Substitutions in a minibinder against a bacterial peroxiredoxin

The target was a bacterial peroxiredoxin with the sequence: MLQKGDQAPDFTLAASPDKMVTLSDLRGKNVILAFYPADWSPVCTDQMGLYNEMLRFFERHNAVLLGISVDGKWCHQAFAKDRNLHFDLLADFEPKGAVSRQYGVYKNGESLRALFVIDDQGVIQWSYLSPIGENPGADGILQALETMNATA

The starting minibinder had the sequence: GELSKKEREKLLKKLKKMYKEMKKFKKWFKKNKKKYPNYADSLDDLIKIALDSYKTYKKDYKSMSSDTARRIAQLGLIIYKVLFRAFRQ

The two are predicted to dock like this:
Amino acid sequence: MLQKGDQAPDFTLAASPDKMVTLSDLRGKNVILAFYPADWSPVCTDQMGLYNEMLRFFERHNAVLLGISVDGKWCHQAFAKDRNLHFDLLADFEPKGAVSRQYGVYKNGESLRALFVIDDQGVIQWSYLSPIGENPGADGILQALETMNATA
Amino acid sequence: GELSKKEREKLLKKLKKMYKEMKKFKKWFKKNKKKYPNYADSLDDLIKIALDSYKTYKKDYKSMSSDTARRIAQLGLIIYKVLFRAFRQ
């Protein structure tokens, strides 16, 4: 798993059937990557719903949230619509889990539940691997963003 | 793992404490809502989710699966922690 101080590997993934997101295009903003196993699962649904309500808090720290799983772009679209999510879910679909593998958070055909806070220069400032079945919450994300602001 | 009867009771007590504090926070927010126009809808939603987590857990905690019990309790406690951090200063 990548750690604080590592350059976040660049990627281009589908955010919807007609939209692509490239990490390096987000320079100038902090980026939160939330890797998760699968759309629709109960813990993932709770986690993504929580983060959806936290978007204003992340925006206060100049941060963009991106979810990443191996589900396809149409599955992501349906999940985001059903849960009224207002942030992008990226499809690490083909090659399966290629980005999750670069970040060291791929296992048994799925992304692990893991968080990365990346600064406006693309450097990882904090990462966290969540225990199985545990919602990591938002506290670690916010603390990392606050620490980055204090040193900026 | 499977939550014991004792662990389920411990979570109930923890969520009850959270519930009492969230009701105080809700009252405070109602009086201070105009200070936070950009957060108002988000805070209302988060408060509701936290309060509901206790109500749901209390209703069914003895019969719900350990995975469900853990998930519901975690969500409520996570929201409580986030809001207390955000408005502690």

All structures and effects on binding described here were predicted by computation, not measured.

The first variant, R71E, was predicted to weaken binding greatly. In the starting design, Arg71 on the binder's third helix lay against target Pro42, Val43 and Asp46, forming a salt bridge with the last. The variant could not be placed reliably on the target, probably because glutamate turned this attraction into repulsion.

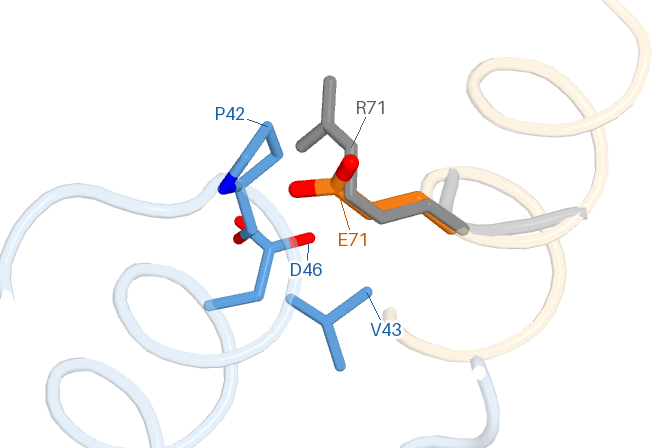
R71E overlaid on the earlier pose, with the old side chain in gray, the new one in orange, and target Pro42, Val43 and Asp46 in blue. Only one of the repeated predictions is pictured each time, with dashes for its possible hydrogen bonds; only those that persist from model to model count as bonds in the text.

R85T also sharply reduced predicted binding. Binder Arg85, further along helix 3, had formed salt bridges with target Asp139 and Glu146 while resting on Leu142 and Gln143. Threonine offers neither the charge nor the reach, which may be why no dependable complex emerged.

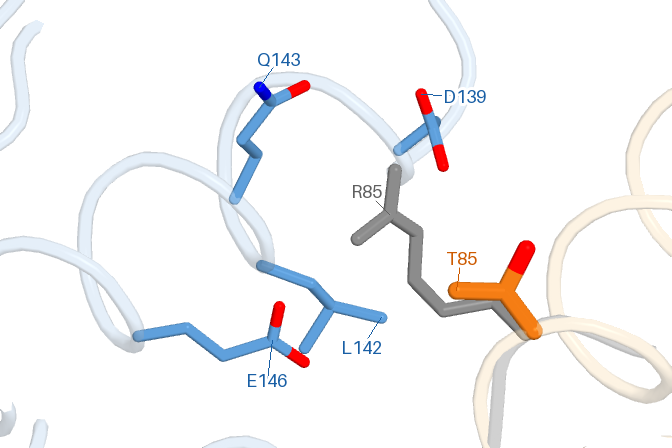
R85T overlaid on the earlier pose, with target Asp139, Leu142, Gln143 and Glu146.

With Q74I, predicted binding fell steeply. Gln74 on binder helix 3 had made a hydrogen bond to the backbone of Asn135 in a target loop. An isoleucine side chain cannot make that bond, a plausible cause, although the variant's position on the target was uncertain.

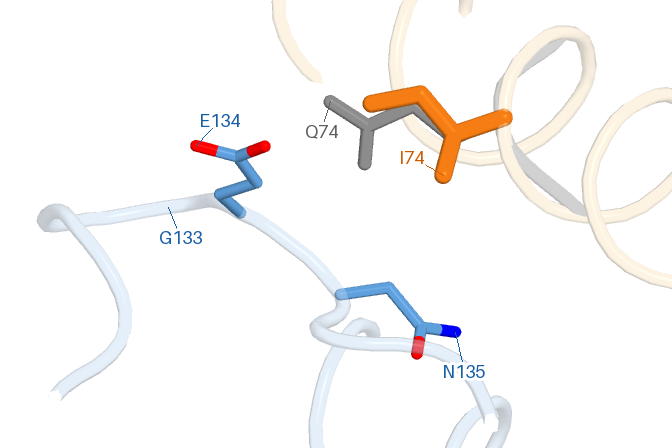
Q74I overlaid on the earlier pose, with target Gly133, Glu134 and Asn135.

K81Y was predicted to weaken binding severely. Lys81 on binder helix 3 had formed a salt bridge with target Asp139, and the variant had no well-defined binding mode. Either the lost charge or the bulk of the aromatic ring could have been responsible.

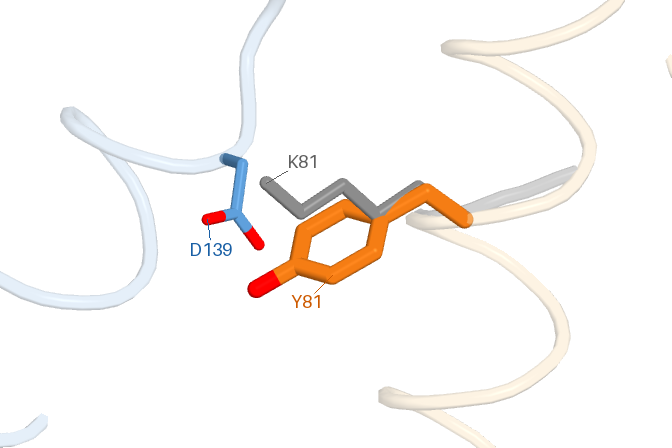
K81Y overlaid on the earlier pose, with target Asp139.

R85K greatly reduced predicted binding. Lysine kept the positive charge that had faced target Asp139 and Glu146, yet, like threonine, it gave no reliable complex. This suggested that the site needed arginine's longer reach and broad guanidinium group, which can donate hydrogen bonds in several directions.

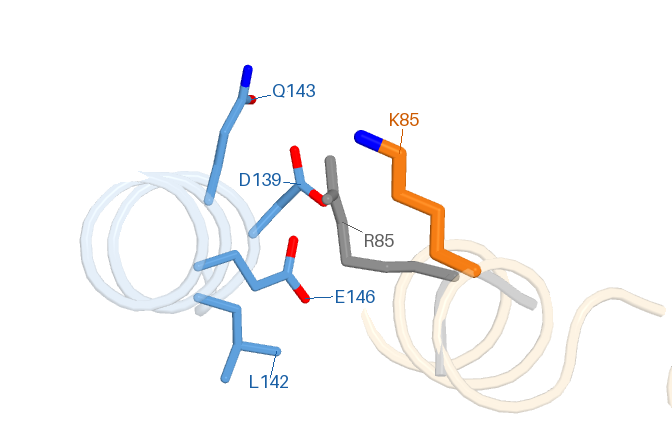
R85K overlaid on the earlier pose, with target Asp139, Leu142, Gln143 and Glu146.

Predicted binding was reduced by L83A. Leu83 on binder helix 3 had only grazed target Phe57. Alanine made no consistent contact, and the neighboring binder Val82 lost its packing against target Ala138. The leucine may therefore have supported the surrounding nonpolar surface.

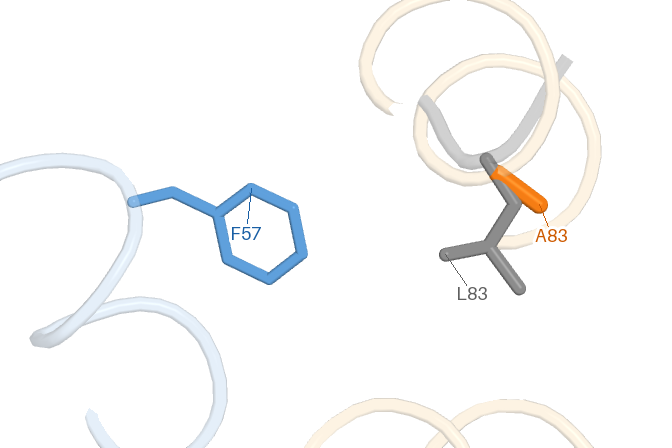
L83A, shown with target Phe57.

I49R was predicted to weaken binding greatly. Ile49 on binder helix 2 had made only marginal contact with target Glu53, and the variant could not be positioned with confidence. The contacts did not explain so large an effect, though a long, charged side chain might have disturbed local packing.

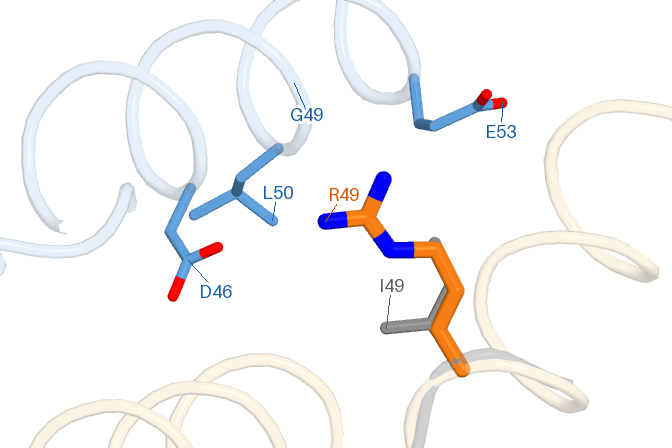
I49R overlaid on the earlier pose, with target Asp46, Gly49, Leu50 and Glu53.

N38E improved predicted binding and replaced the starting design as the current lead. Asn38 on binder helix 2 had merely brushed target Arg56, whereas glutamate formed a salt bridge with target Arg60. Binder Leu75 also gained packing against target Asp46. A negative charge appeared to suit this basic stretch of the target.

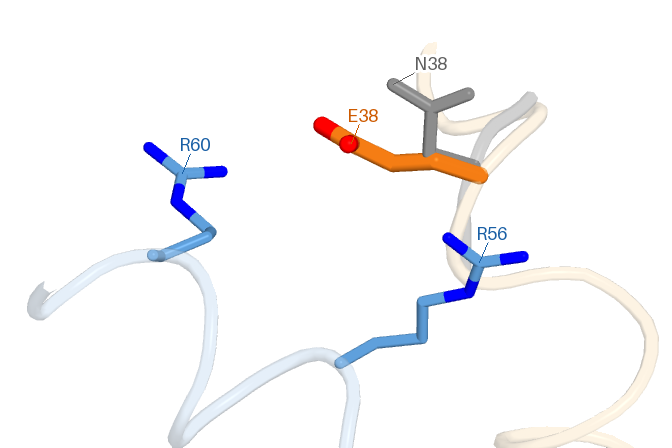
N38E, shown with target Arg56 and Arg60.

E38R, made in the current lead, sharply reduced predicted binding. It removed the acidic partner of target Arg60 and left no reliable bound arrangement. Repulsion from target Arg56 and Arg60 was the likely reason.

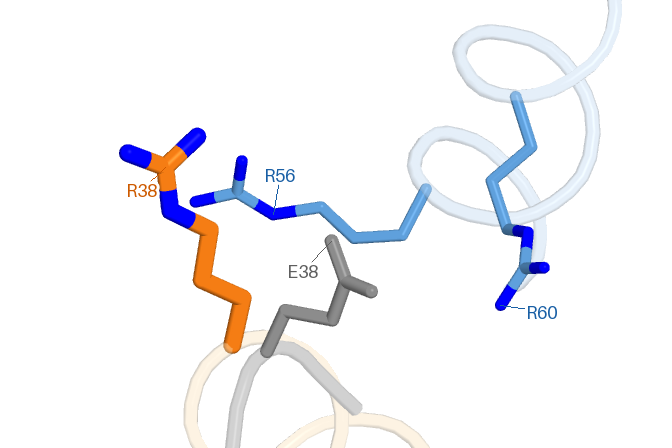
E38R overlaid on the earlier pose, with target Arg56 and Arg60.

With I78Y, predicted binding was much weaker. Ile78 on binder helix 3 had rested on target loop residues Asn135 and Gly137. Tyrosine kept these contacts and added packing against Pro136 and a hydrogen bond to the Asn135 backbone, but binder Arg71 and Leu75 both lost their packing against target Asp46. The large ring may have propped the helix away from the target, at a cost exceeding the local gains.

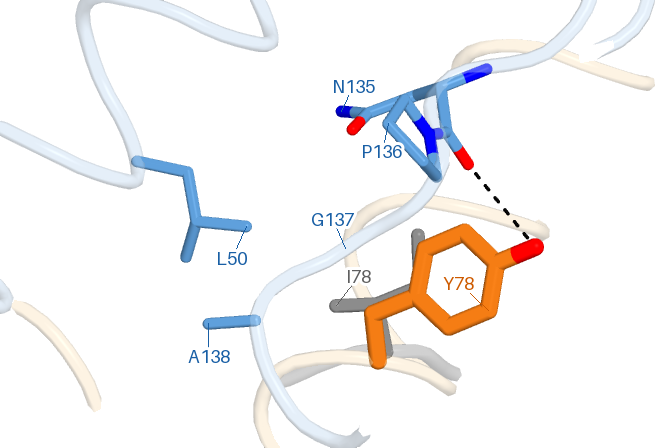
I78Y, shown with target Leu50, Asn135, Pro136, Gly137 and Ala138.

D45R was predicted to strengthen binding and joined N38E in the current lead. Asp45 on binder helix 2 had sat against the similarly charged target Glu53. Arginine kept the contact and made a salt bridge, presumably exchanging repulsion for attraction. Nearby, binder Ser42 gained a hydrogen bond to the same glutamate, and binder Leu43 regained packing against target Phe57.

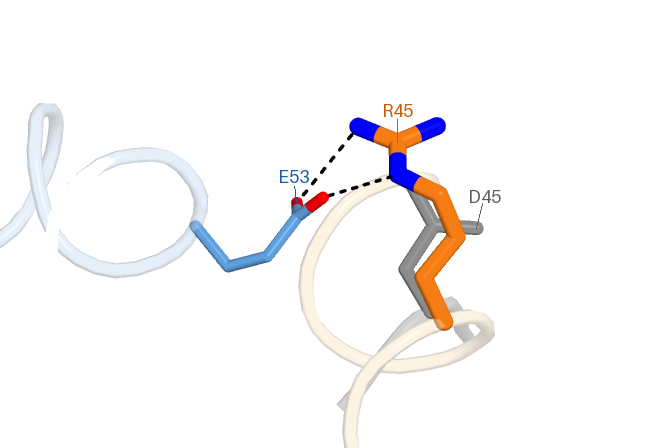
D45R, shown with target Glu53.

E38W left predicted binding essentially unchanged and was not kept. In the current lead, binder Glu38 no longer bridged to target Arg60 and only skimmed Arg56. Tryptophan lay against target Arg56, Glu59 and Arg60 and hydrogen-bonded to the Arg56 backbone. These gains may have been offset by lost packing between binder Ser42 and target Glu53, and between binder Ala86 and target Phe57.

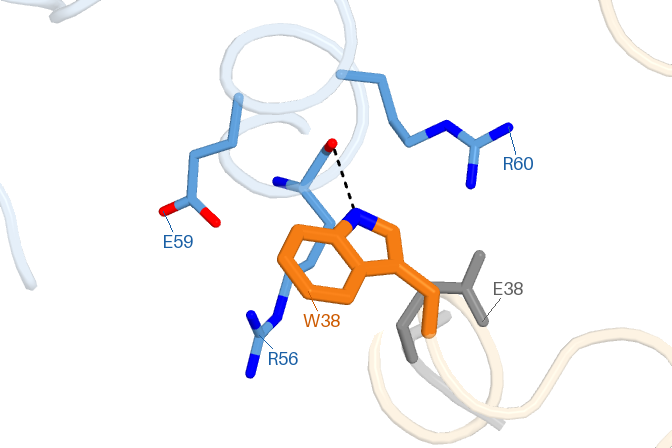
E38W, shown with target Arg56, Glu59 and Arg60.

I78D reduced predicted binding. Aspartate kept isoleucine's contact with target Gly137, gave up Asn135, and hydrogen-bonded to the backbone of Ala138 and Asp139. Binder Ile79 gained packing against target Leu50, as did binder Val82 against target Asp139 and Leu142. However, binder Ser42 lost its hold on target Glu53, and binder Arg71 its packing against target Asp46. Those losses, or the cost of confining a negative charge near target Asp139, may have outweighed the new contacts.

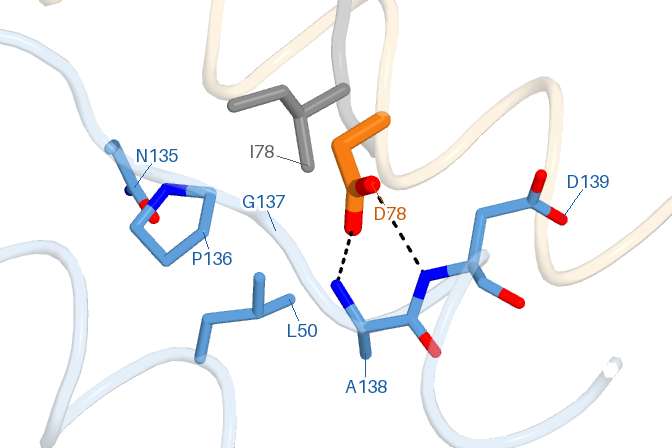
I78D, shown with target Leu50, Asn135, Pro136, Gly137, Ala138 and Asp139.

Predicted binding was improved by I78A, which was carried into the current lead. Where isoleucine had pressed on target Asn135 and Gly137, alanine only lightly touched Leu50 and Gly137. Binder Val82 gained packing against target Asp139, but binder Lys81 and Arg85 lost their salt bridges to that residue, and binder Arg71 its contact with target Val43. The contacts alone did not account for the improvement. Taken with the tyrosine and aspartate variants, it suggested that a small, uncharged side chain let the helix settle more comfortably against the target loop.

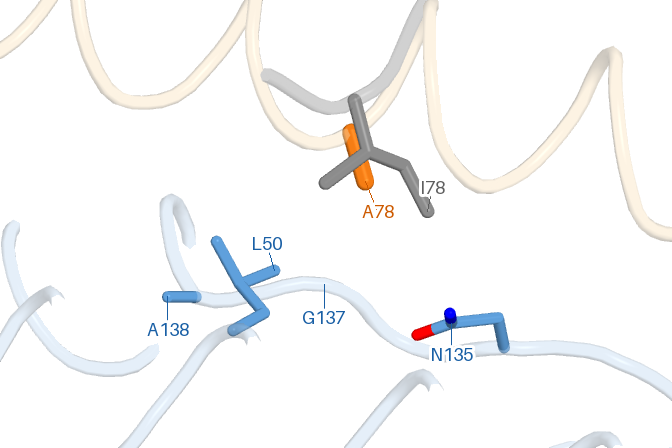
I78A, shown with target Leu50, Asn135, Gly137 and Ala138.

L46K was predicted to weaken binding severely. Leu46 on binder helix 2 had lain against target Glu53. Although lysine could in principle pair with that glutamate, no dependable complex was obtained. With target Leu50 and Met54 nearby, the site was probably too nonpolar for a charge.

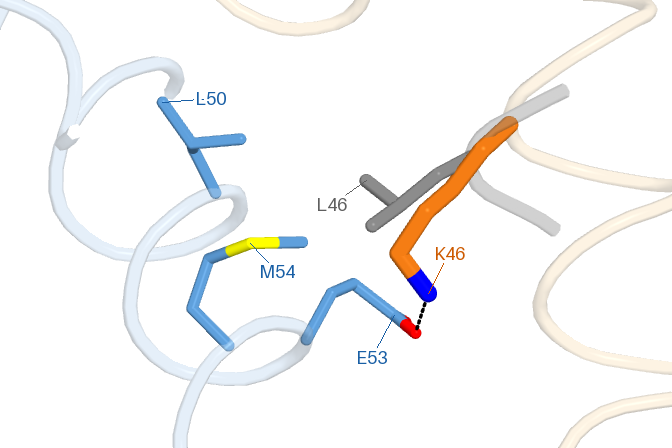
L46K overlaid on the earlier pose, with target Leu50, Glu53 and Met54.

After E38Q, predicted binding was about the same, and the current lead retained glutamate. Both side chains made only glancing contact with target Arg56. The negative charge at binder position 38 thus seemed dispensable in this background, despite its earlier benefit.

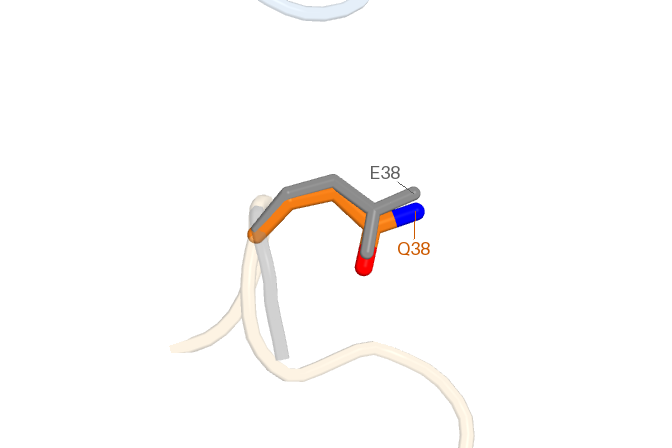
E38Q, with no target residue close enough to be drawn.

R88E had no appreciable effect on predicted binding and was not carried forward. Arg88, in the loop at the binder's end, had formed a salt bridge with target Glu146. Glutamate made no lasting contact, while binder Gln74 gained packing against target Glu134. The bridge probably contributed little, perhaps because binder Arg85 also paired with target Glu146 in the current lead.

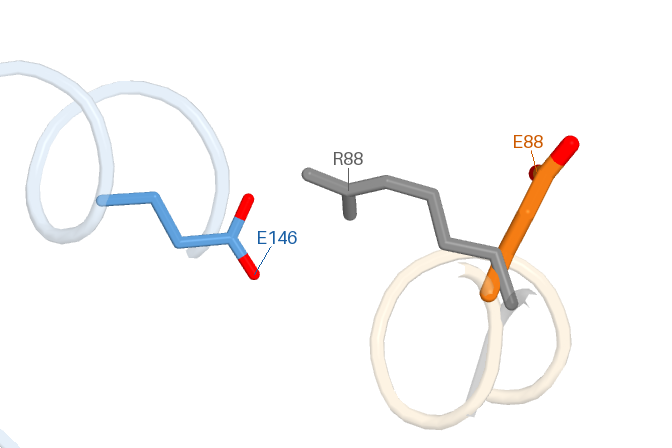
R88E, shown with target Glu146.

The best design overall was N38E + D45R + I78A, with a confidently modelled interface and greatly improved predicted binding relative to the start. Its sequence was: GELSKKEREKLLKKLKKMYKEMKKFKKWFKKNKKKYPEYADSLDRLIKIALDSYKTYKKDYKSMSSDTARRIAQLGLAIYKVLFRAFRQ

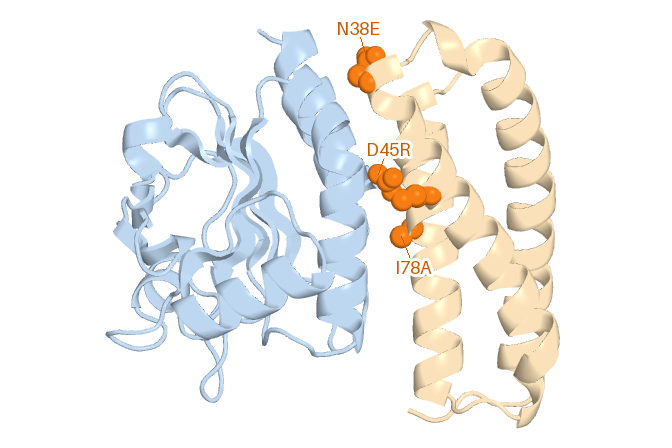
The final complex, with the target in pale blue, the binder in pale orange, and the side chains of N38E + D45R + I78A as orange spheres.

On binder helix 3, the predictions favored arginines at 71 and 85, facing target Asp46 and Glu146 respectively, a hydrogen-bonding glutamine at 74 for the target Asn135 backbone, and lysine at 81 beside target Asp139. Binder position 78 did best with a small, uncharged side chain, and 83 with leucine rather than alanine. On helix 2, they favored arginine at 45 opposite target Glu53 and nonpolar residues at 46 and 49, while glutamate, glutamine and tryptophan were all acceptable at 38. Binder Tyr39, Leu43, Ala86 and Phe87 surrounded target Phe57, and binder Val82 met target Met54, Ala138 and Leu142, although these positions were not varied. The predictions argued against a positive charge at binder positions 38, 46 or 49, a negative charge at 45, 71 or 78, a bulky tyrosine at 78 or 81, and shortening Arg85, even to lysine.